Designing a small binder for a DUF995 protein from Caulobacteraceae

How does a helical protein grip a surface made mostly of β-strands? This site, on a DUF995 domain-containing protein from Caulobacteraceae, mixes arginines, small polar residues and aromatic rings. A binder must cover the nonpolar parts while offering partners to the polar groups it takes out of water.

The target sequence: MLPMIFALALSAAPAPQSNAMGGDWVVDLSAKESEPYFKGMSLVLEADGRVTGSFYDSAIEAGRWREARGRTCVSFRTSEGKGPYHTSACLKGGAVEGQTWAEHRNFVFVWNARRATPADRAAPWW

The starting design, a 63-residue minibinder: MRRPTAEEFREHSGDLRSLYPYAREFAEANGYPFDEDGEDAEFYAMSYLNWAVTDGDLEAFVA

In silico complex, binder last:
Amino acid sequence: MLPMIFALALSAAPAPQSNAMGGDWVVDLSAKESEPYFKGMSLVLEADGRVTGSFYDSAIEAGRWREARGRTCVSFRTSEGKGPYHTSACLKGGAVEGQTWAEHRNFVFVWNARRATPADRAAPWW
Amino acid sequence: MRRPTAEEFREHSGDLRSLYPYAREFAEANGYPFDEDGEDAEFYAMSYLNWAVTDGDLEAFVA
């Protein structure tokens, strides 16, 4: 009897992405180099303009994407703690440049993201 | 349409819908229709914010 669970686990690698901005990203939220602070972001850009996935351990809500003038950009909402967080981000040169507005605190967090590696996805902060 | 200063942005931010008048102006200035009840309203509000942050002084909100 073949162990079907192992075969399915191997075949469950991340789904192919049809948009270059899709997939897994490491968001660098570090305030300073000596205090690294990373969080995972997983994006699925769907053909109908929806974005699903996760950011900062939270499910993406109200996600949308558009491509115009050579730029692909997303926007989405997540909830953590007391209020909504709104994110806007664009693909630029193989990296993602983004910002997250903590609406209830009226603060904007500016960040960059890079492609996640298998090691990143295995990290405790993922 | 010019980029707001950090102070000007704070005057019209407060929740996402408070950005909708500016999102409309921004979207229409770029040739896109704006429907405040549509699926893209939040996208254009956040696009306005992205535009304001990239060349403006909005990083004062991040500190």

Nothing here is measured in a laboratory; every structure and outcome is computed. Each round makes substitutions in the binder and compares the result with the working design, the best so far.

Round 1. In the model, does F43→L tighten or loosen the complex? Prediction: it loosens it. F43, in the binder's third helix, lies across target R64, W65, R66, C73, V74 and S75. With leucine, the model cannot place the binder reliably. A broad, flat ring probably covers this patch better than a smaller, branched side chain.

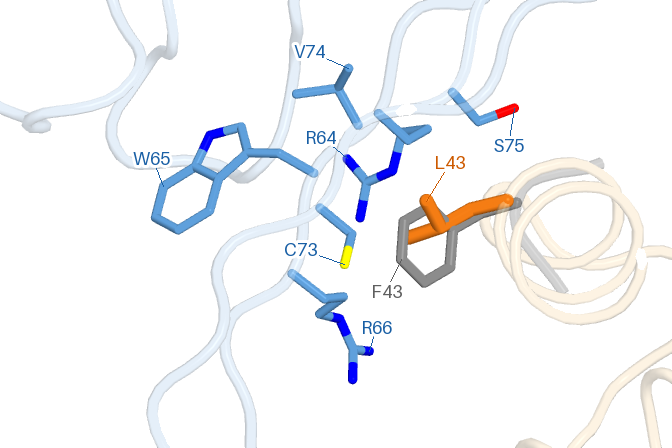
F43→L beside target R64, W65, R66 and S75, with the old side chain gray, the new one orange and target residues blue. In every panel, a dashed line is a polar contact in that particular model; the description keeps to bonds found in a majority of the models.

Round 2. Is E42→T an improvement on the working design? Prediction: no, it is a step backward. E42, also in the third helix, forms a salt bridge with target R77. Threonine is short and neutral, so it cannot supply that pairing, and the binding arrangement becomes uncertain.

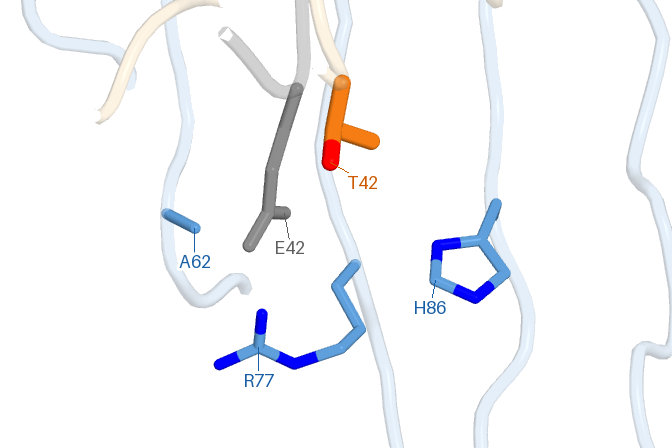
E42→T with target A62, R77 and H86.

Round 3. Would you expect E39→W with N50→L to push affinity up or down? Prediction: far down. The binder's loop residue E39 pairs with target R64, while N50 in the third helix hydrogen-bonds to target Q99. The replacements remove the charge and the amide, and no dependable placement emerges. Either loss could be responsible.

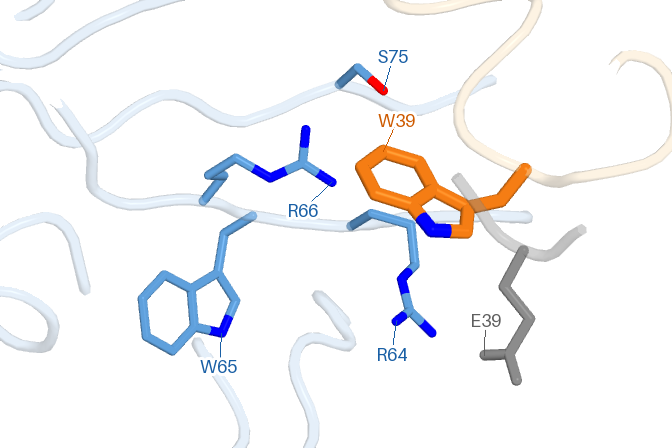
E39→W with target R64, W65, R66 and S75.

Round 4. Does D15→S strengthen or weaken the complex? Prediction: it strengthens it. D15, in the loop between the binder's first two helices, rests against target E103; serine only grazes E103 and W101. Removing a negative charge from beside another plausibly relieves repulsion. S15 joins the working design.

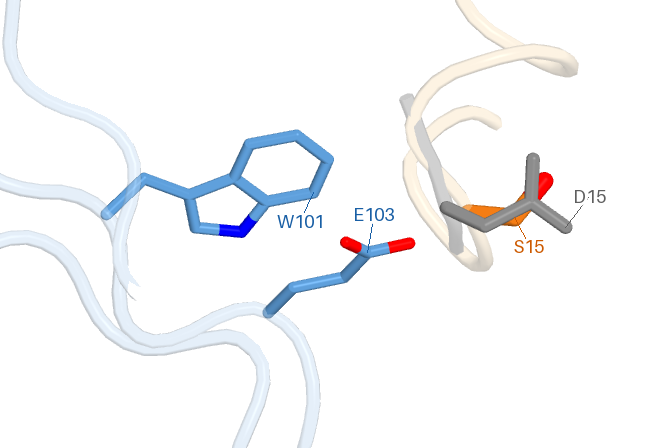
D15→S with target W101 and E103.

Round 5. Does pairing F43→P with V62→R make a better binder? Prediction: no, a much poorer one. F43 covers the patch around target W65, and V62, in the binder's tail, touches target V108 and F109. The variant finds no convincing position. Proline removes the ring and tends to disrupt helices, though arginine may share the blame.

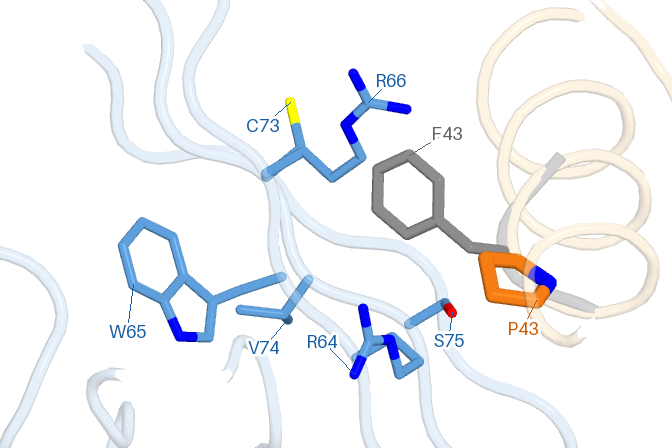
F43→P, laid onto the earlier design's pose, with target R64, W65, R66 and S75.

Round 6. Which way do L16→V and F43→Q move affinity? Prediction: sharply down. L16, in the second helix, nestles against target H86 and W101, while F43 covers the W65 patch. Again the model cannot settle on a complex. Valine's shorter reach and glutamine's polarity could each cost nonpolar contact.

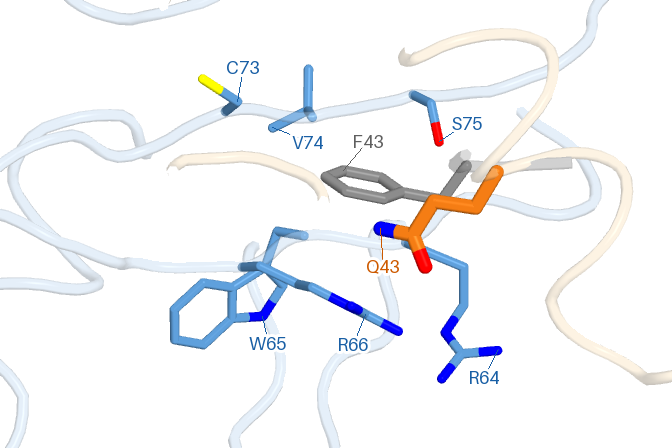
F43→Q with target R64, W65, R66 and S75.

Round 7. Do N50→H and T54→F tighten or loosen the complex? Prediction: they tighten it. In the third helix, N50 hydrogen-bonds to target Q99 and T54 has no consistent partner. H50 instead hydrogen-bonds to target S88 and lies against S88, A89 and C90, while F54 covers E97, G98, Q99 and V110. Binder M46 trades packing on S88 for W101, which binder L16 leaves. The added coverage probably helps, though the credit cannot be divided. Both substitutions are kept.

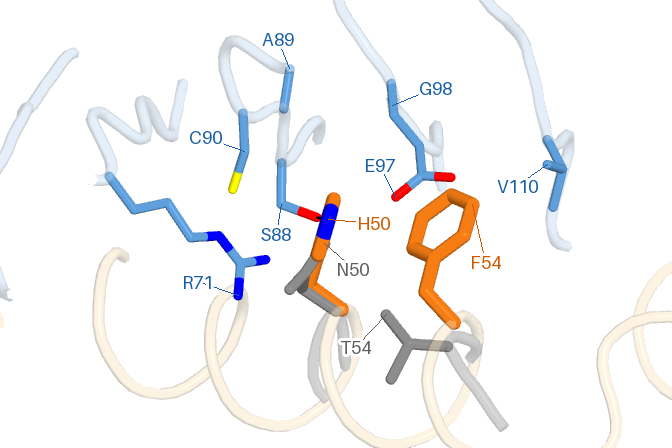
N50→H and T54→F, with the old binder laid onto the new pose, beside target S88, C90, E97, G98 and V110.

Round 8. Does G14→K improve on the working design? Prediction: yes, it is an improvement. At the end of the first helix, glycine brushes target E103, and lysine brushes E103 and N106. Binder L16 regains W101, while binder E39 eases away from R64. A positive charge near E103 may help, but such light contacts leave the cause unclear. K14 is carried forward.

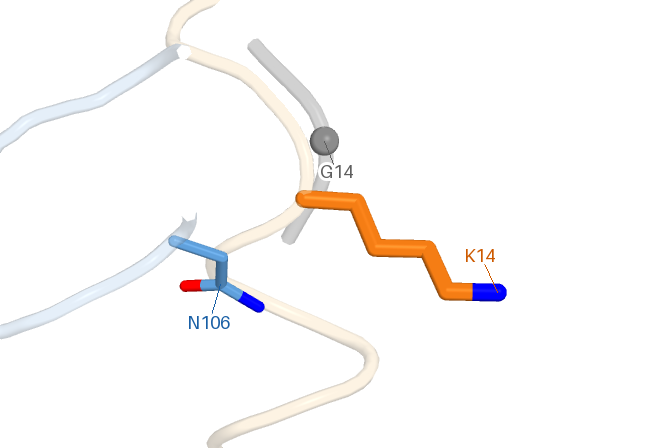
G14→K with target N106.

Round 9. What is your view of L16→N: affinity up or down? Prediction: far down. Asparagine still touches target H86 but loses leucine's packing on W101 and its backbone hydrogen bond to E103. Binder R10 also loses its backbone hydrogen bond to target N106. A polar amide seems a poor substitute for leucine against these rings.

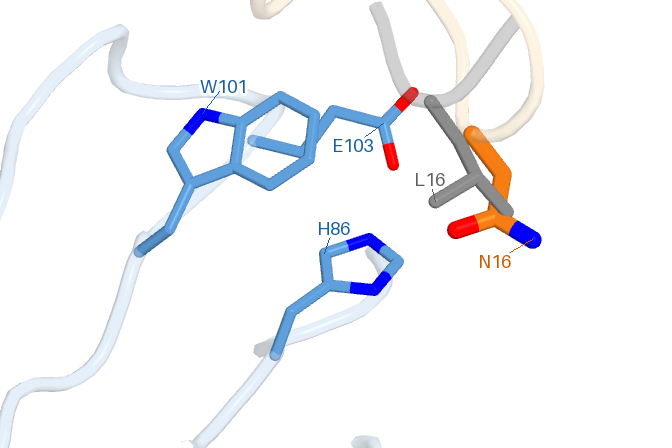
L16→N with target H86, W101 and E103.

Round 10. Does D55→E firm up or loosen the complex? Prediction: it loosens it. D55, in the third helix, forms a salt bridge with target R71, which glutamate hardly reaches. The charge is the same, so the extra methylene presumably puts it in the wrong place.

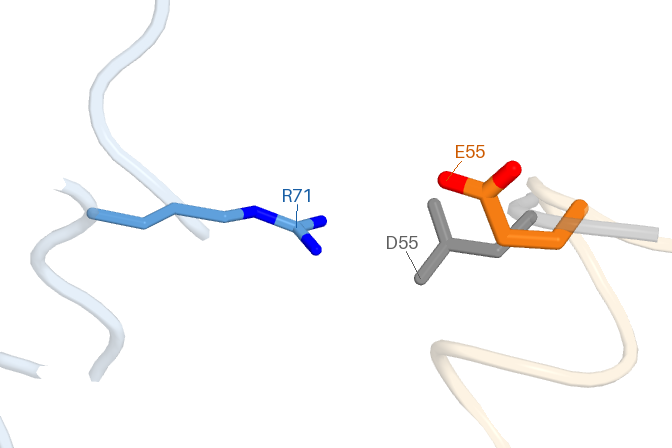
D55→E with target R71.

Round 11. Is H50→N with F54→D a step forward? Prediction: no, a large step back. N50 returns to target Q99, giving up histidine's contacts with S88, A89 and C90. D54 keeps none of phenylalanine's contacts and may be repelled by target E97. This supports the value of the pair from round 7 without separating their contributions.

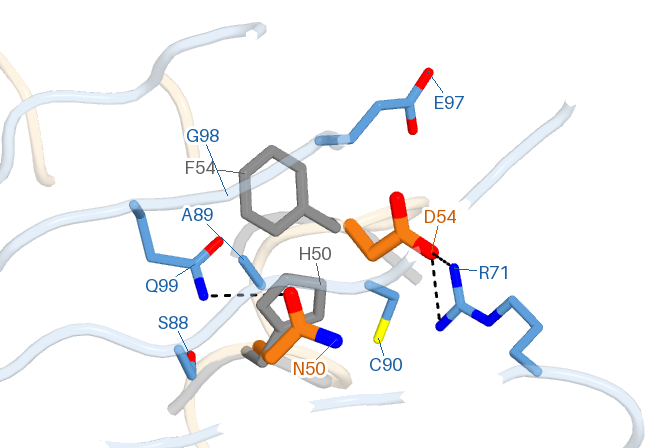
H50→N and F54→D with target S88, C90, E97, G98 and Q99.

Round 12. Should Y44→W raise or lower affinity? Prediction: it lowers it greatly. Y44, in the third helix, hydrogen-bonds to target R66. Tryptophan lacks the hydroxyl and leans on target A68 instead. Binder Y32 picks up contacts with R66 and E67, but R10 loses its bond to N106. The new packing apparently cannot replace those hydrogen bonds.

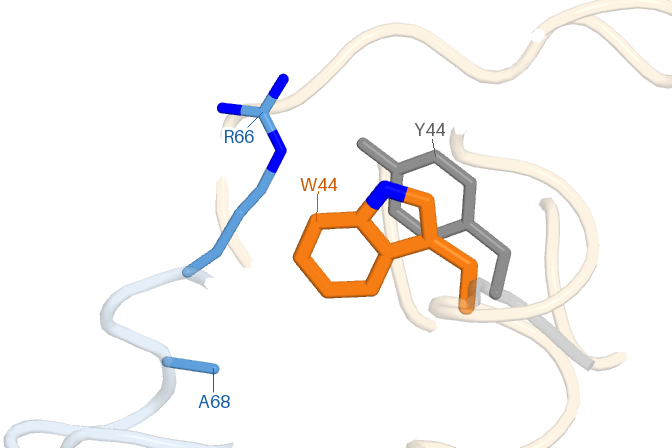
Y44→W with target R66 and A68.

Round 13. Do M46→K and L49→A tighten or loosen the complex? Prediction: they loosen it considerably. Both original residues reach from the third helix to target W101, and neither replacement does. K46 gains hydrogen bonds to target F76 and S88, while A49 retains only a faint touch on Q99. Uncovering W101 is a likely cost, as is bringing lysine near target R77.

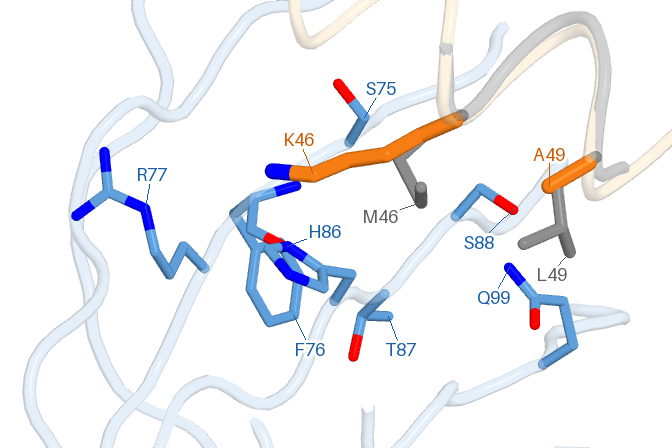
M46→K and L49→A with target S75, F76, H86, S88 and Q99.

Round 14. Does E39→P with A63→R outdo the working design? Prediction: no, it falls far behind. Loop position 39 skims target R64 before and after, and the binder's last residue loses a light touch on target F107. Binder S13 also loses its hydrogen bond to N106. These small changes hardly explain so large a drop.

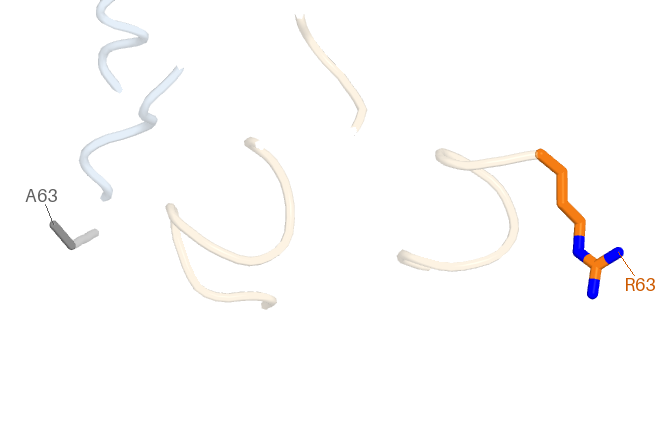
A63→R, with the old binder laid onto the new pose and no target residue close enough to draw.

Round 15. Where would you expect E42→M to take affinity? Prediction: far down. Methionine offers length comparable to glutamate's but no charge to pair with target R77, and the model loses confidence in the complex. Taken with threonine, this suggests that reach alone is not enough.

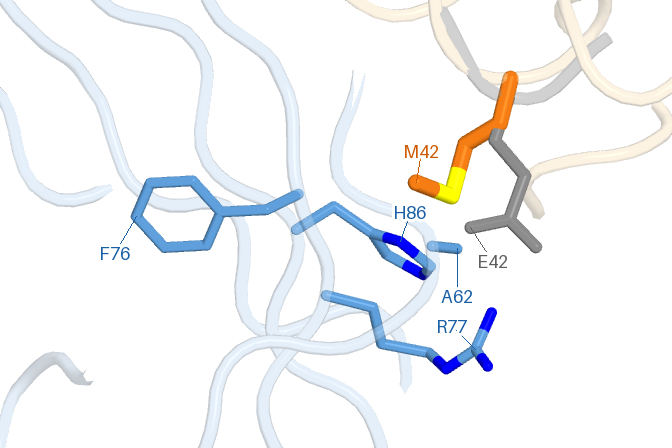
E42→M with target A62, F76, R77 and H86.

Round 16. Does S13→M make the complex tighter or looser? Prediction: much looser. S13, in the first helix, touches target W101 and hydrogen-bonds to N106. Methionine keeps the W101 contact, but the bonds from both S13 and binder R10 to N106 disappear. A small hydroxyl-bearing residue seems to suit this spot better than nonpolar bulk.

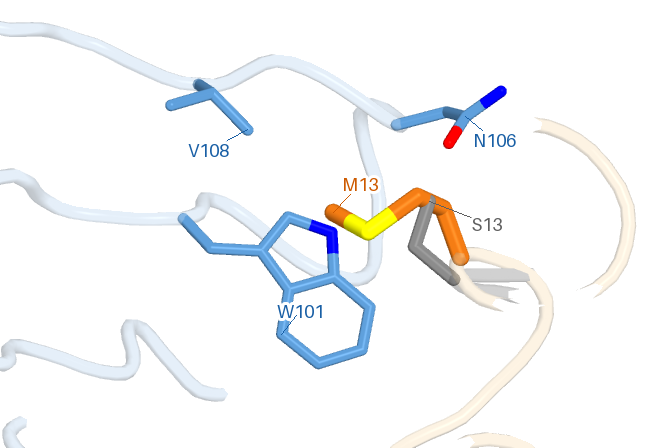
S13→M with target W101, N106 and V108.

Round 17. Is E42→K an advance? Prediction: no, a major setback. Lysine replaces the acidic partner of target R77 with a like charge, and no reliable arrangement is found. Every replacement tried here removes the carboxylate, making the lost salt bridge the simplest explanation.

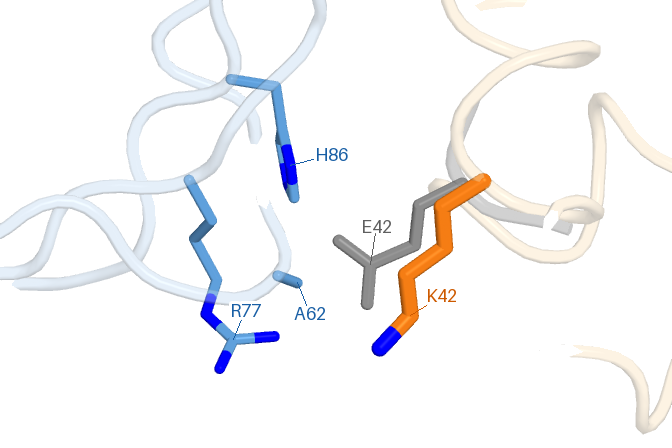
E42→K with target A62, R77 and H86.

Round 18. Do you think E39→P with V62→N sends affinity up or down? Prediction: steeply down. P39 sits closer against target R64, and N62 keeps valine's contact with F107 while adding a hydrogen bond to the V108 backbone. These gains do not explain the result. Proline also features in round 14 and may distort the loop, but it is never tested alone.

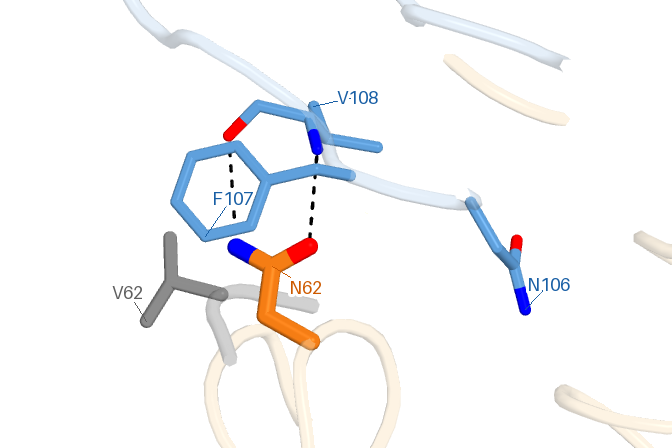
V62→N, with the old binder laid onto the new pose, beside target N106, F107 and V108.

Round 19. Does V62→Y tighten or loosen the modelled complex? Prediction: it loosens it. This tail position shifts from target F107 to V108, and binder R10 loses its hydrogen bond to N106. The larger ring may displace neighboring contacts.

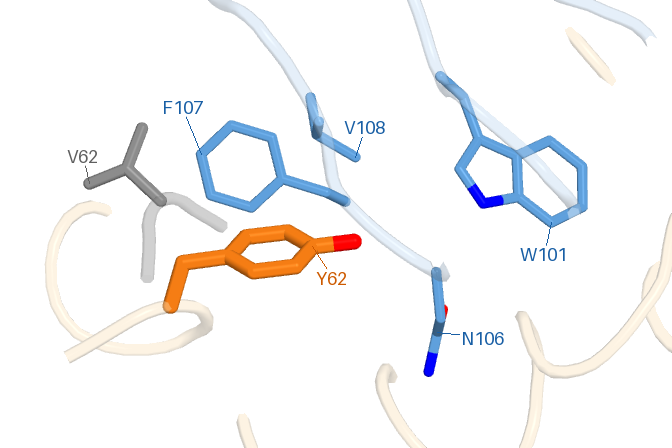
V62→Y, with the old binder laid onto the new pose, beside target W101, N106, F107 and V108.

The best design overall comes from round 8 and carries G14→K, D15→S, N50→H and T54→F. It is predicted to bind far better than the start, with a confidently modelled interface.

The final sequence: MRRPTAEEFREHSKSLRSLYPYAREFAEANGYPFDEDGEDAEFYAMSYLHWAVFDGDLEAFVA

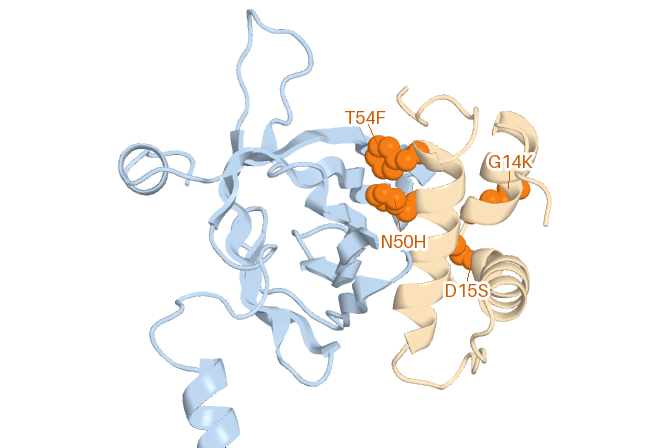
The whole final complex, with the target pale blue, the binder pale orange and side chains that differ from the start as orange spheres.

What, then, does this target want? The predictions favor a third helix that combines rings with well-placed acids: F43 over target R64, W65 and R66, Y44 hydrogen-bonded to R66, E42 paired with R77, and the short D55 paired with R71. Binder D40 also pairs with R64 and R66, though it goes untested. H50 and F54 together extend the interface over target S88 to C90 and E97 to Q99.

Around target W101, the predictions favor nonpolar side chains at binder positions 16, 46 and 49, with the small, polar S13 bonding to N106. Near target E103, they prefer lysine at 14 and neutral serine at 15. They argue against an acid at 15, removing the charge at 42, shrinking the ring at 43, and adding bulk at 13, 44 or 62. Proline at 39 or 43 also looks risky, although it appears only alongside other substitutions.